# Reviewing a minibinder against a bacterial deaminase-reductase domain

Target sequence: MKVQLIANLSANGELILAAQSDAYQAPQEVAGMGFAKALECDNIIMGRTTYQMFAPMMKDVLKNLEVVVISSEDIDADVYTAKNAEDAVSYLEKKGFEKACVDGGTMTYNLFLESGLADELFFNLFPVVINGGGSMETAQGKVLEYRLAEAKSHGDIAMLHYIKK

Starting binder: DIREEIRKLKIQLNRAKYILRAFIGVIEKLIKRNPDFDKEDYEELIEERREIIRELEERLEELEEELQ

Folding the sequences together gives this model.
């Protein structure tokens, strides 16, 4: 199974949705790409806070997906609660999925990077510098190497696809 | 504190606007995958989300008036 991380990031690497800025609005096509990727995978992996943020407004999309939430506590009878990245992956593999979509937030991305389970990165870099969005990182002293498979733009947004070496 | 409430509400409103844009973007893909789906059903779902945003905007306006 291929684990795919998709994120909308500022030019300085902060998550756009978690930012404290009230001024920036993403184009619809790019803002929706996380859930579009989830539809291609037929699943979505999210952290607890991200799930709670999206669920009220995205329930009609989430009904079409196998939803996995990373949390130490059970969240909802309608979703699988995974303890960590390995548990989420094992669950989806047993269900026969070929691809998994990880759609944030920061701590969830970091769990997948730290566990070596981030096979592909789909990063959209937005033409803004922000504060407070949260930055991705991996284990101390580790370097994860990726190959650039594609780079393209949508206006001033750089859309990058990296594949794990 | 009204100023802190206003700051929190502005963040919540910006987040809701972002999520609506994401919703609209992905719903268009769902229409393409299911051509028998009624366009008016999607417009109704979009309007429900716009109402959430209007309620937040109204609350923000009320708080800003109280601050004056």
């Amino acid at each position: 199974m291929k684990v795919q991380l998709i994120a909308n990031l500022s030019a300085n690497g902060e998550l756009i949705l978690a930012a404290q800025s009230d001024a920036y609005q993403a184009p619809q096509e790019v803002a929706g790409m996380g859930f579009a990727k989830a539809l291609e995978c037929d699943n979505i992996i999210m952290g607890r806070t991200t799930y709670q943020m999206f669920a009220p407004m995205m329930k009609d999309v989430l009904k079409n997906l196998e939803v996995v939430v990373i949390s130490s506590e059970d969240i909802d009878a309608d979703v699988y609660t995974a303890k960590n990245a390995e548990d989420a992956v094992s669950y989806l593999e047993k269900k026969g999925f070929e691809k998994a979509c990880v759609d944030g937030g920061t701590m969830t991305y970091n769990l997948f990077l730290e566990s070596g389970l981030a096979d592909e990165l789909f990063f959209n870099l937005f033409p803004v510098v922000i504060n407070g969005g949260g930055s991705m990182e991996t284990a101390q002293g580790k370097v994860l190497e990726y190959r650039l498979a594609e780079a393209k733009s949508h206006g001033d947004i750089a859309m990058l696809h990296y594949i794990k070496k | 504190d009204i100023r802190e409430e206003i700051r929190k509400l502005k963040i919540q409103l910006n987040r809701a606007k972002y999520i609506l844009r994401a919703f609209i973007g992905v719903i268009e893909k769902l229409i393409k995958r299911n051509p028998d789906f009624d366009k008016e059903d999607y417009e109704e779902l979009i309007e429900e989300r716009r109402e959430i945003i209007r309620e937040l905007e109204e609350r923000l306006e009320e708080l800003e008036e109280e601050l004056q």

The target was a bacterial bifunctional deaminase-reductase C-terminal domain-containing protein from Eubacteriales. Its site combined a nonpolar surface (A31, F35, L39, M53, F54, M57, M58, V61) with a more polar loop around Q20 to Q25 and the acidic D60. The 68-residue binder laid helix 1 along this site, with helix 2 approaching M57 and D60.

All structures and binding effects described here were computed, and none was measured. Each variant was made from, and compared with, the best design so far, called the reference. Edits always name binder residues.

## Helix 2 and the middle of helix 1

L45R replaced a helix 2 leucine that rested against target D60. The variant ranked level with the reference, which remained the starting design. The arginine formed a salt bridge with D60, while binder N14 lost its contacts with the target loop. Binder R49 already paired with D60, so another positive charge may have had little to add.

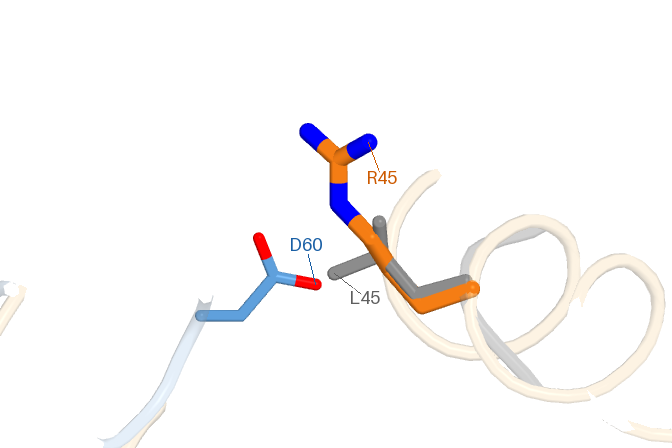
L45R beside target D60, with the old side chain in gray, the new one in orange and target residues in blue. In every panel, a dashed line is a polar contact in that particular model; the discussion ignores those that don't recur across predictions.

I19E changed a helix 1 isoleucine that lay among target M53, F54, M57 and M58. The modelled interaction got weaker. Glutamate still reached F54 and M57 but lost the other methionines. A carboxylate gives up favorable contact with water on entering such a nonpolar patch, which probably explained the decline.

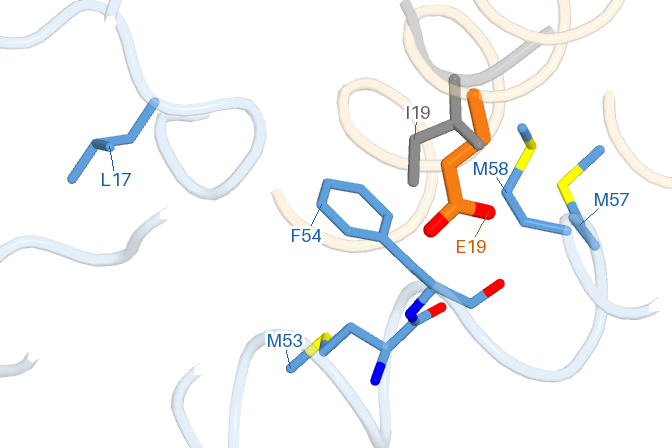
I19E with target L17, M53, F54, M57 and M58.

F23S/I27Y altered a phenylalanine touching target M58 and V61 and an isoleucine that only grazed V61. The pair scored below the reference. Serine scarcely reached M58, and tyrosine found no lasting partner. Lost nonpolar coverage was a plausible cause, although the edits were not separated.

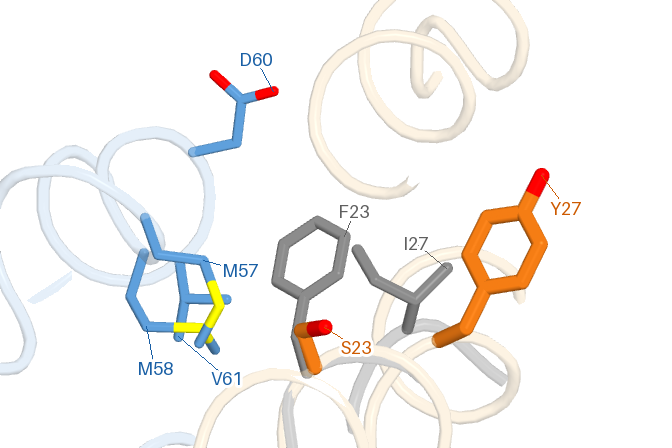
F23S/I27Y with target M57, M58, D60 and V61.

F23T/G25E took the same phenylalanine off target M58 and V61 and added a side chain at a glycine that just brushed target Q28. This combination was expected to hurt binding. Threonine kept only M58, and glutamate hydrogen-bonded to the backbone of target G32. The binder also shifted, and its I11 and N14 lost loop contacts. Either edit could have been responsible.

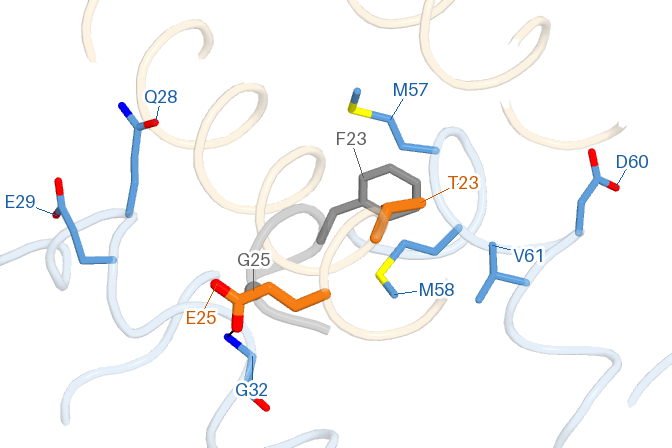
F23T/G25E with target Q28, E29, G32, M57, M58, D60 and V61.

I24V shortened an isoleucine lying against target Q28. Predicted binding was essentially unchanged, and the reference stayed. Valine retained the Q28 contact, suggesting that the extra carbon had contributed little.

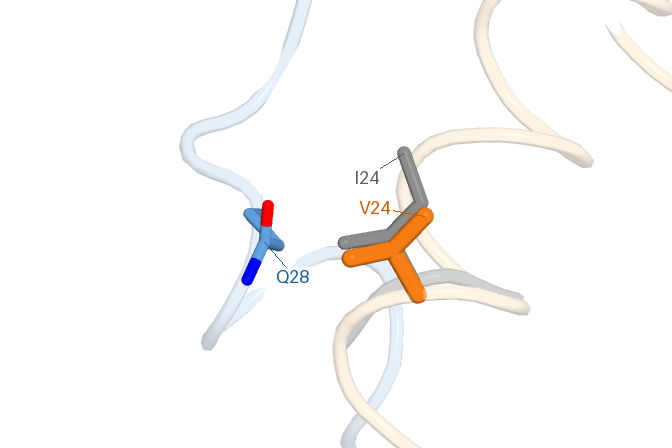
I24V beside target Q28.

## Helix 1 along the nonpolar surface and the loop

V26N/R33E changed a valine seated among target F35, L39 and V61, and an arginine that touched L39 and hydrogen-bonded to its backbone. By the model, the variant was far less likely to bind. It had no reliable placement on the target, so its contacts could not be interpreted. Both an amide in a nonpolar pocket and the loss of a hydrogen-bond donor were plausible liabilities.

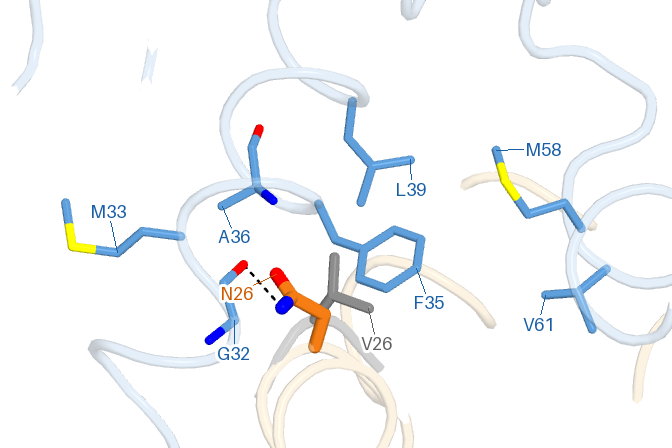
V26N with target G32, M33, F35, A36, L39, M58 and V61.

K10E/Y18R paired a lysine that had no persistent target contact with a tyrosine that hydrogen-bonded to target N8 and touched I16, L17, A26 and A31. It ranked far worse. E10 made no lasting contact either, while R18 turned to a salt bridge with target D22 and a hydrogen bond to the L17 backbone. The binder moved, pulling its I19 away from target M57 and M58. Losing the ring was the likelier cause, though it was not isolated.

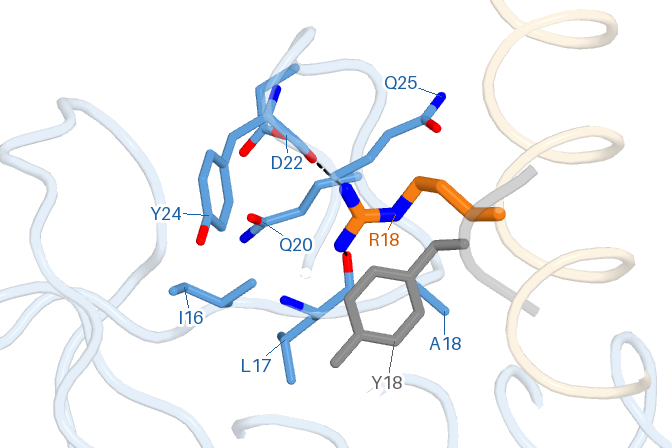
Y18R with target I16, L17, A18, Q20, D22, Y24 and Q25.

V26R changed only the valine that sat among target F35, L39 and V61. The modelled interaction became much weaker, and no dependable binding arrangement emerged. A long, charged side chain presumably could not be accommodated in this nonpolar pocket.

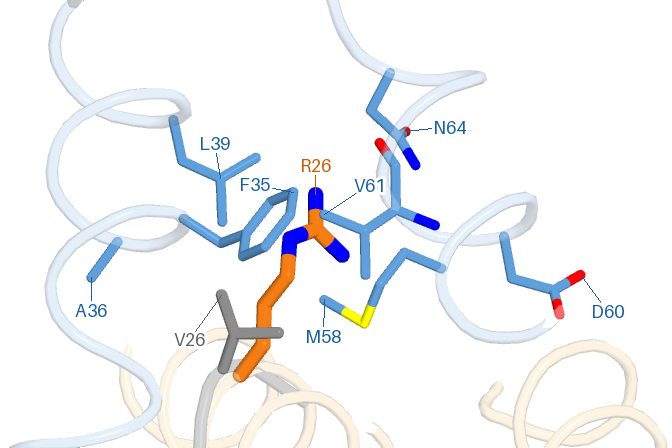
V26R laid onto the earlier design's pose, with target F35, A36, L39, M58, D60, V61 and N64.

R15Q/F23M replaced an arginine lying along target L17 and M53, together with the phenylalanine on target M58 and V61. The variant scored below the reference. Glutamine held only M53 and methionine only M58. Each replacement seemed to cover less nonpolar surface, but their shares of the loss were unknown.

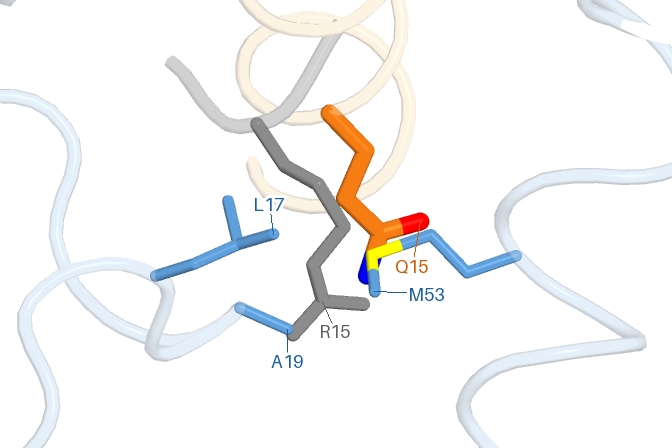
R15Q with target L17, A19 and M53.

V26Y/R33L put a ring in place of the valine on target F35, L39 and V61, and removed the arginine bonded to the L39 backbone. It was expected to hurt binding severely. Tyrosine touched the same residues as valine, but leucine made no lasting contact, and binder R49 lost its salt bridge to target D60. Crowding at position 26, the missing hydrogen bond at 33, or both could have accounted for this.

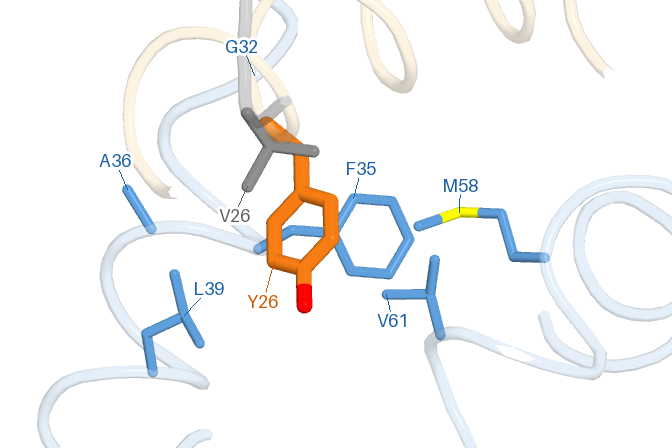
V26Y with target G32, F35, A36, L39, M58 and V61.

A22L enlarged an alanine that faced target A31. It ranked worse. Leucine additionally reached target F35, F54 and M58, yet binder I11, N14 and R15 lost contact with target Q20, D22 and M53, respectively. The added bulk may have kept the helix from seating properly, so a gain in local contact came at a cost farther along.

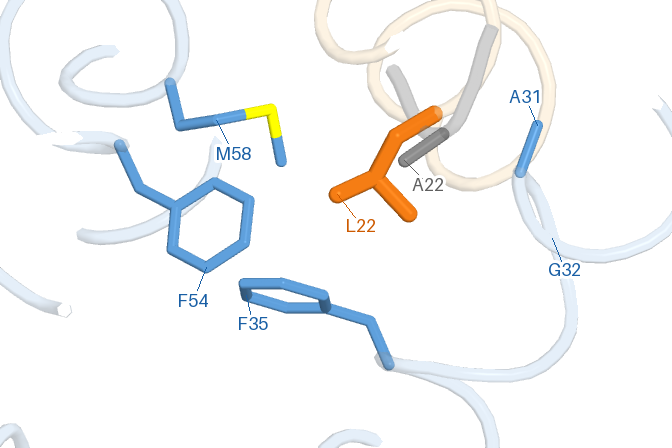
A22L with target A31, G32, F35, F54 and M58.

## The target's Q28 to A36 stretch and the N8 pocket

I24L/G25Y changed the isoleucine against target Q28 and the glycine that only skimmed it. The modelled interaction got stronger, and this variant became the reference. Leucine kept Q28, while tyrosine spread across target Q28, E29, G32 and A36. A flat ring suits the exposed helix surface around a glycine, and replacing the binder's own glycine may have steadied helix 1. The contacts pointed toward G25Y, but neither edit was tested alone.

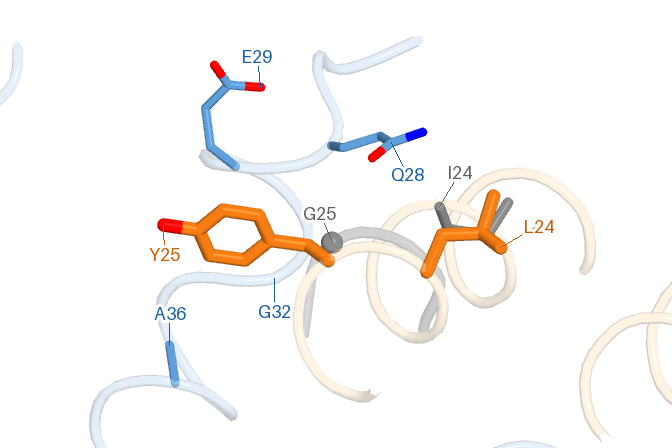
I24L/G25Y with target Q28, E29, G32 and A36.

Y25K/R49H exchanged that tyrosine on target Q28, E29, G32 and A36, along with a helix 2 arginine that touched target M57, hydrogen-bonded to its backbone and paired with D60. The variant scored far below the new reference. Lysine gained a salt bridge to E29 but lost A36, and histidine touched M57 without either polar bond. The new charge pair may have been a poor substitute for the ring, though histidine could also have contributed.

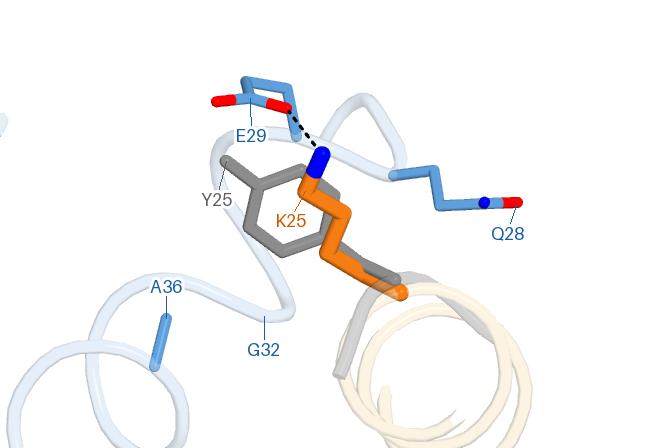
Y25K with target Q28, E29, G32 and A36.

Y18F removed the hydroxyl from the tyrosine that hydrogen-bonded to target N8 and lay against L17, A26 and A31. The ranking hardly moved, so tyrosine stayed. Phenylalanine lost the hydrogen bond, kept the nonpolar contacts and added target F126. In this reference, the ring appeared to matter more than its hydroxyl.

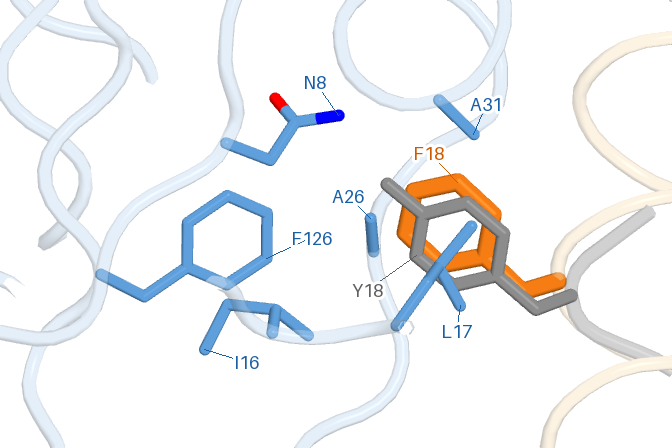
Y18F with target N8, I16, L17, A26, A31 and F126.

## Around the target loop and M57

I11Q made a polar residue of the isoleucine beside target Q20 and S21. It scored about the same as the reference and was not kept. Glutamine stayed against Q20 and hydrogen-bonded to the backbone of target A19, while binder R15 lost a hydrogen bond to the target A18 backbone. The exchange may simply have balanced out.

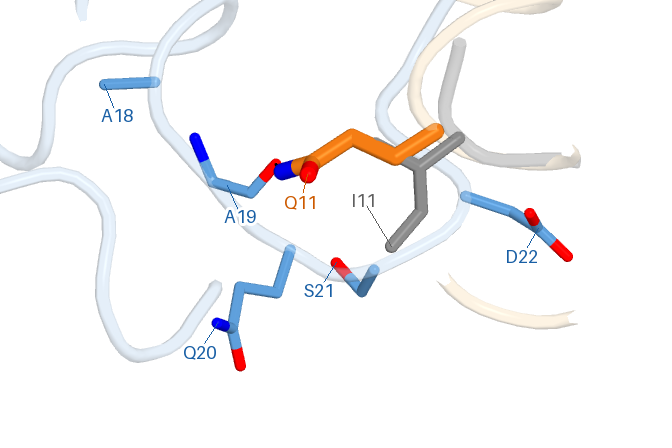
I11Q with target A18, A19, Q20, S21 and D22.

R49Q replaced the helix 2 arginine that touched target M57, bonded to its backbone and formed a salt bridge with D60. By the model, the variant was more likely to bind, and it became the reference. Glutamine kept only the side-by-side contact with M57. Far along the interface, binder K10 met target Q20, binder N14 hydrogen-bonded to the target A19 backbone, and binder K17 paired with target D22. The binder may have settled better against the loop, but the local contacts did not explain the gain, especially since histidine had shown similar ones.

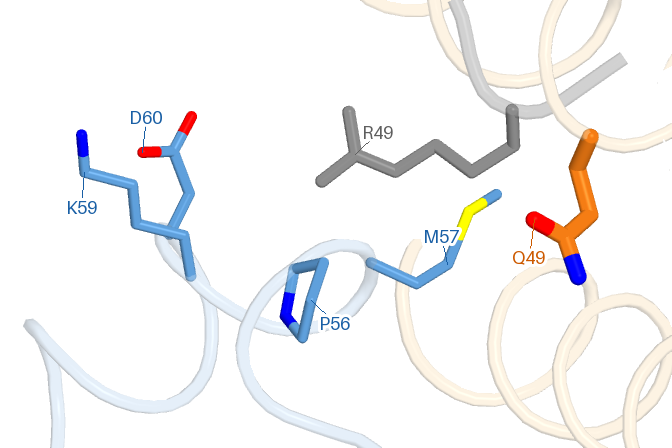
R49Q with target P56, M57, K59 and D60.

R15I/Y18F altered the arginine along target L17 and M53, and the tyrosine that now touched target L17, A26, A31 and F54 and hydrogen-bonded to N8 and the A31 backbone. Predicted binding fell sharply. Isoleucine kept only M53, phenylalanine kept A31 and F54, and the new loop contacts of binder K10, N14 and K17 disappeared. The earlier neutral Y18F result cast suspicion on R15I, although the hydroxyl might have mattered more in this reference.

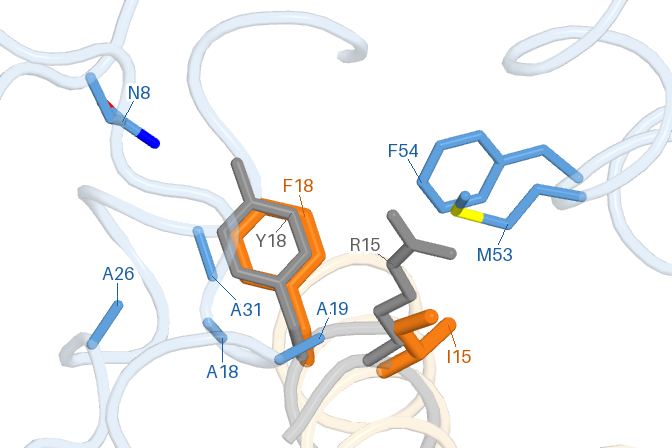
R15I/Y18F with target N8, A18, A19, A26, A31, M53 and F54.

R21N shortened an arginine that hydrogen-bonded to target Q25 and lay along Q25 and Q28. It was expected to make little difference, and the reference stood. Asparagine kept Q28 and hydrogen-bonded to the backbone of target A26, apparently an adequate substitute even though binder K17 lost its salt bridge to target D22.

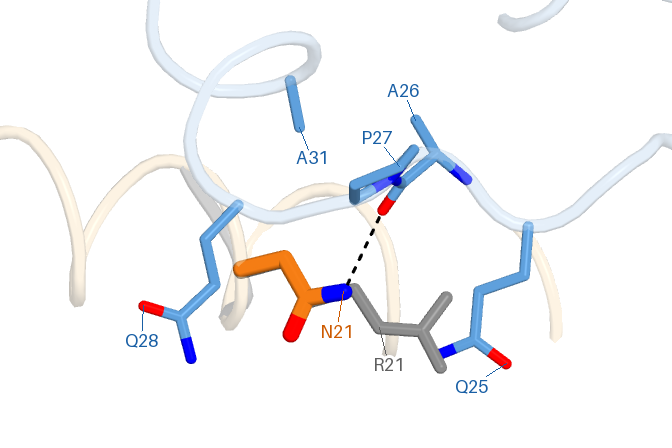
R21N with target Q25, A26, P27, Q28 and A31.

R21G removed that arginine side chain from target Q25 and Q28 altogether. The variant ranked worse. Glycine made only glancing contact with target Q28 and A31, and binder K10, N14 and K17 lost their loop contacts. Unlike asparagine, it offered no side-chain hydrogen bond, and it may also have loosened the helix.

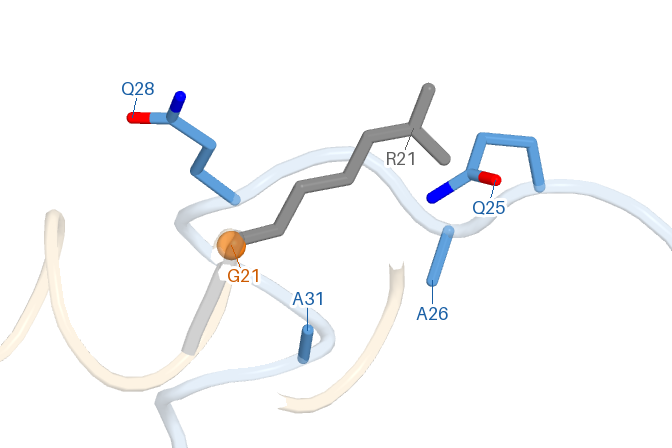
R21G with target Q25, A26, Q28 and A31.

## What the target wants from a binder

The best design carried I24L/G25Y/R49Q. It ranked far better than the start, with a confidently predicted interface.

Final binder: DIREEIRKLKIQLNRAKYILRAFLYVIEKLIKRNPDFDKEDYEELIEEQREIIRELEERLEELEEELQ

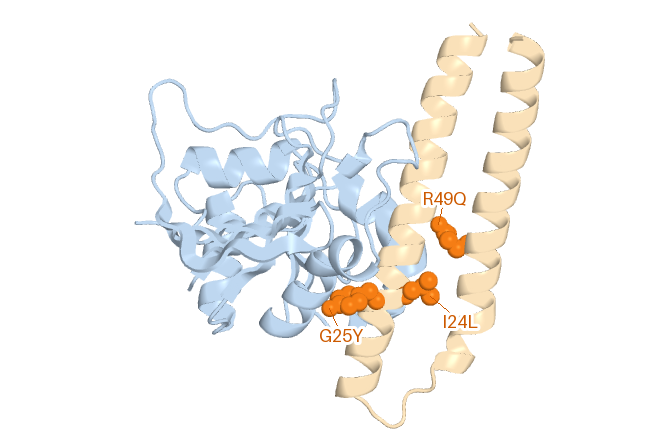
The final complex, with the target in pale blue, the binder in pale orange and side chains that differ from the start as orange spheres.

The predictions favored a closely fitting nonpolar face on binder helix 1: I19 against target M53, F54 and M57, a small A22 against A31, and a compact V26 among F35, L39, M58 and V61. Charge at 19 or 26 and extra bulk at 22 were changes to avoid. Binder F23 and R33 also seemed worth keeping, though they were only changed alongside other residues.

The preferred designs had an aromatic ring at binder position 18, near target L17, A26 and A31, and tyrosine at 25, over target G32 and A36. Near the target loop, the predictions favored retaining binder R15 and a hydrogen-bonding side chain at 21. Binder positions 11, 24 and 45 tolerated the substitutions tried.

On helix 2, neutral glutamine was favored over arginine at 49. No edit that formed its own new salt bridge to target D22, E29 or D60 belonged to a better-ranked variant, so the predictions gave little reason to trade a well-fitting side chain for a charge pair.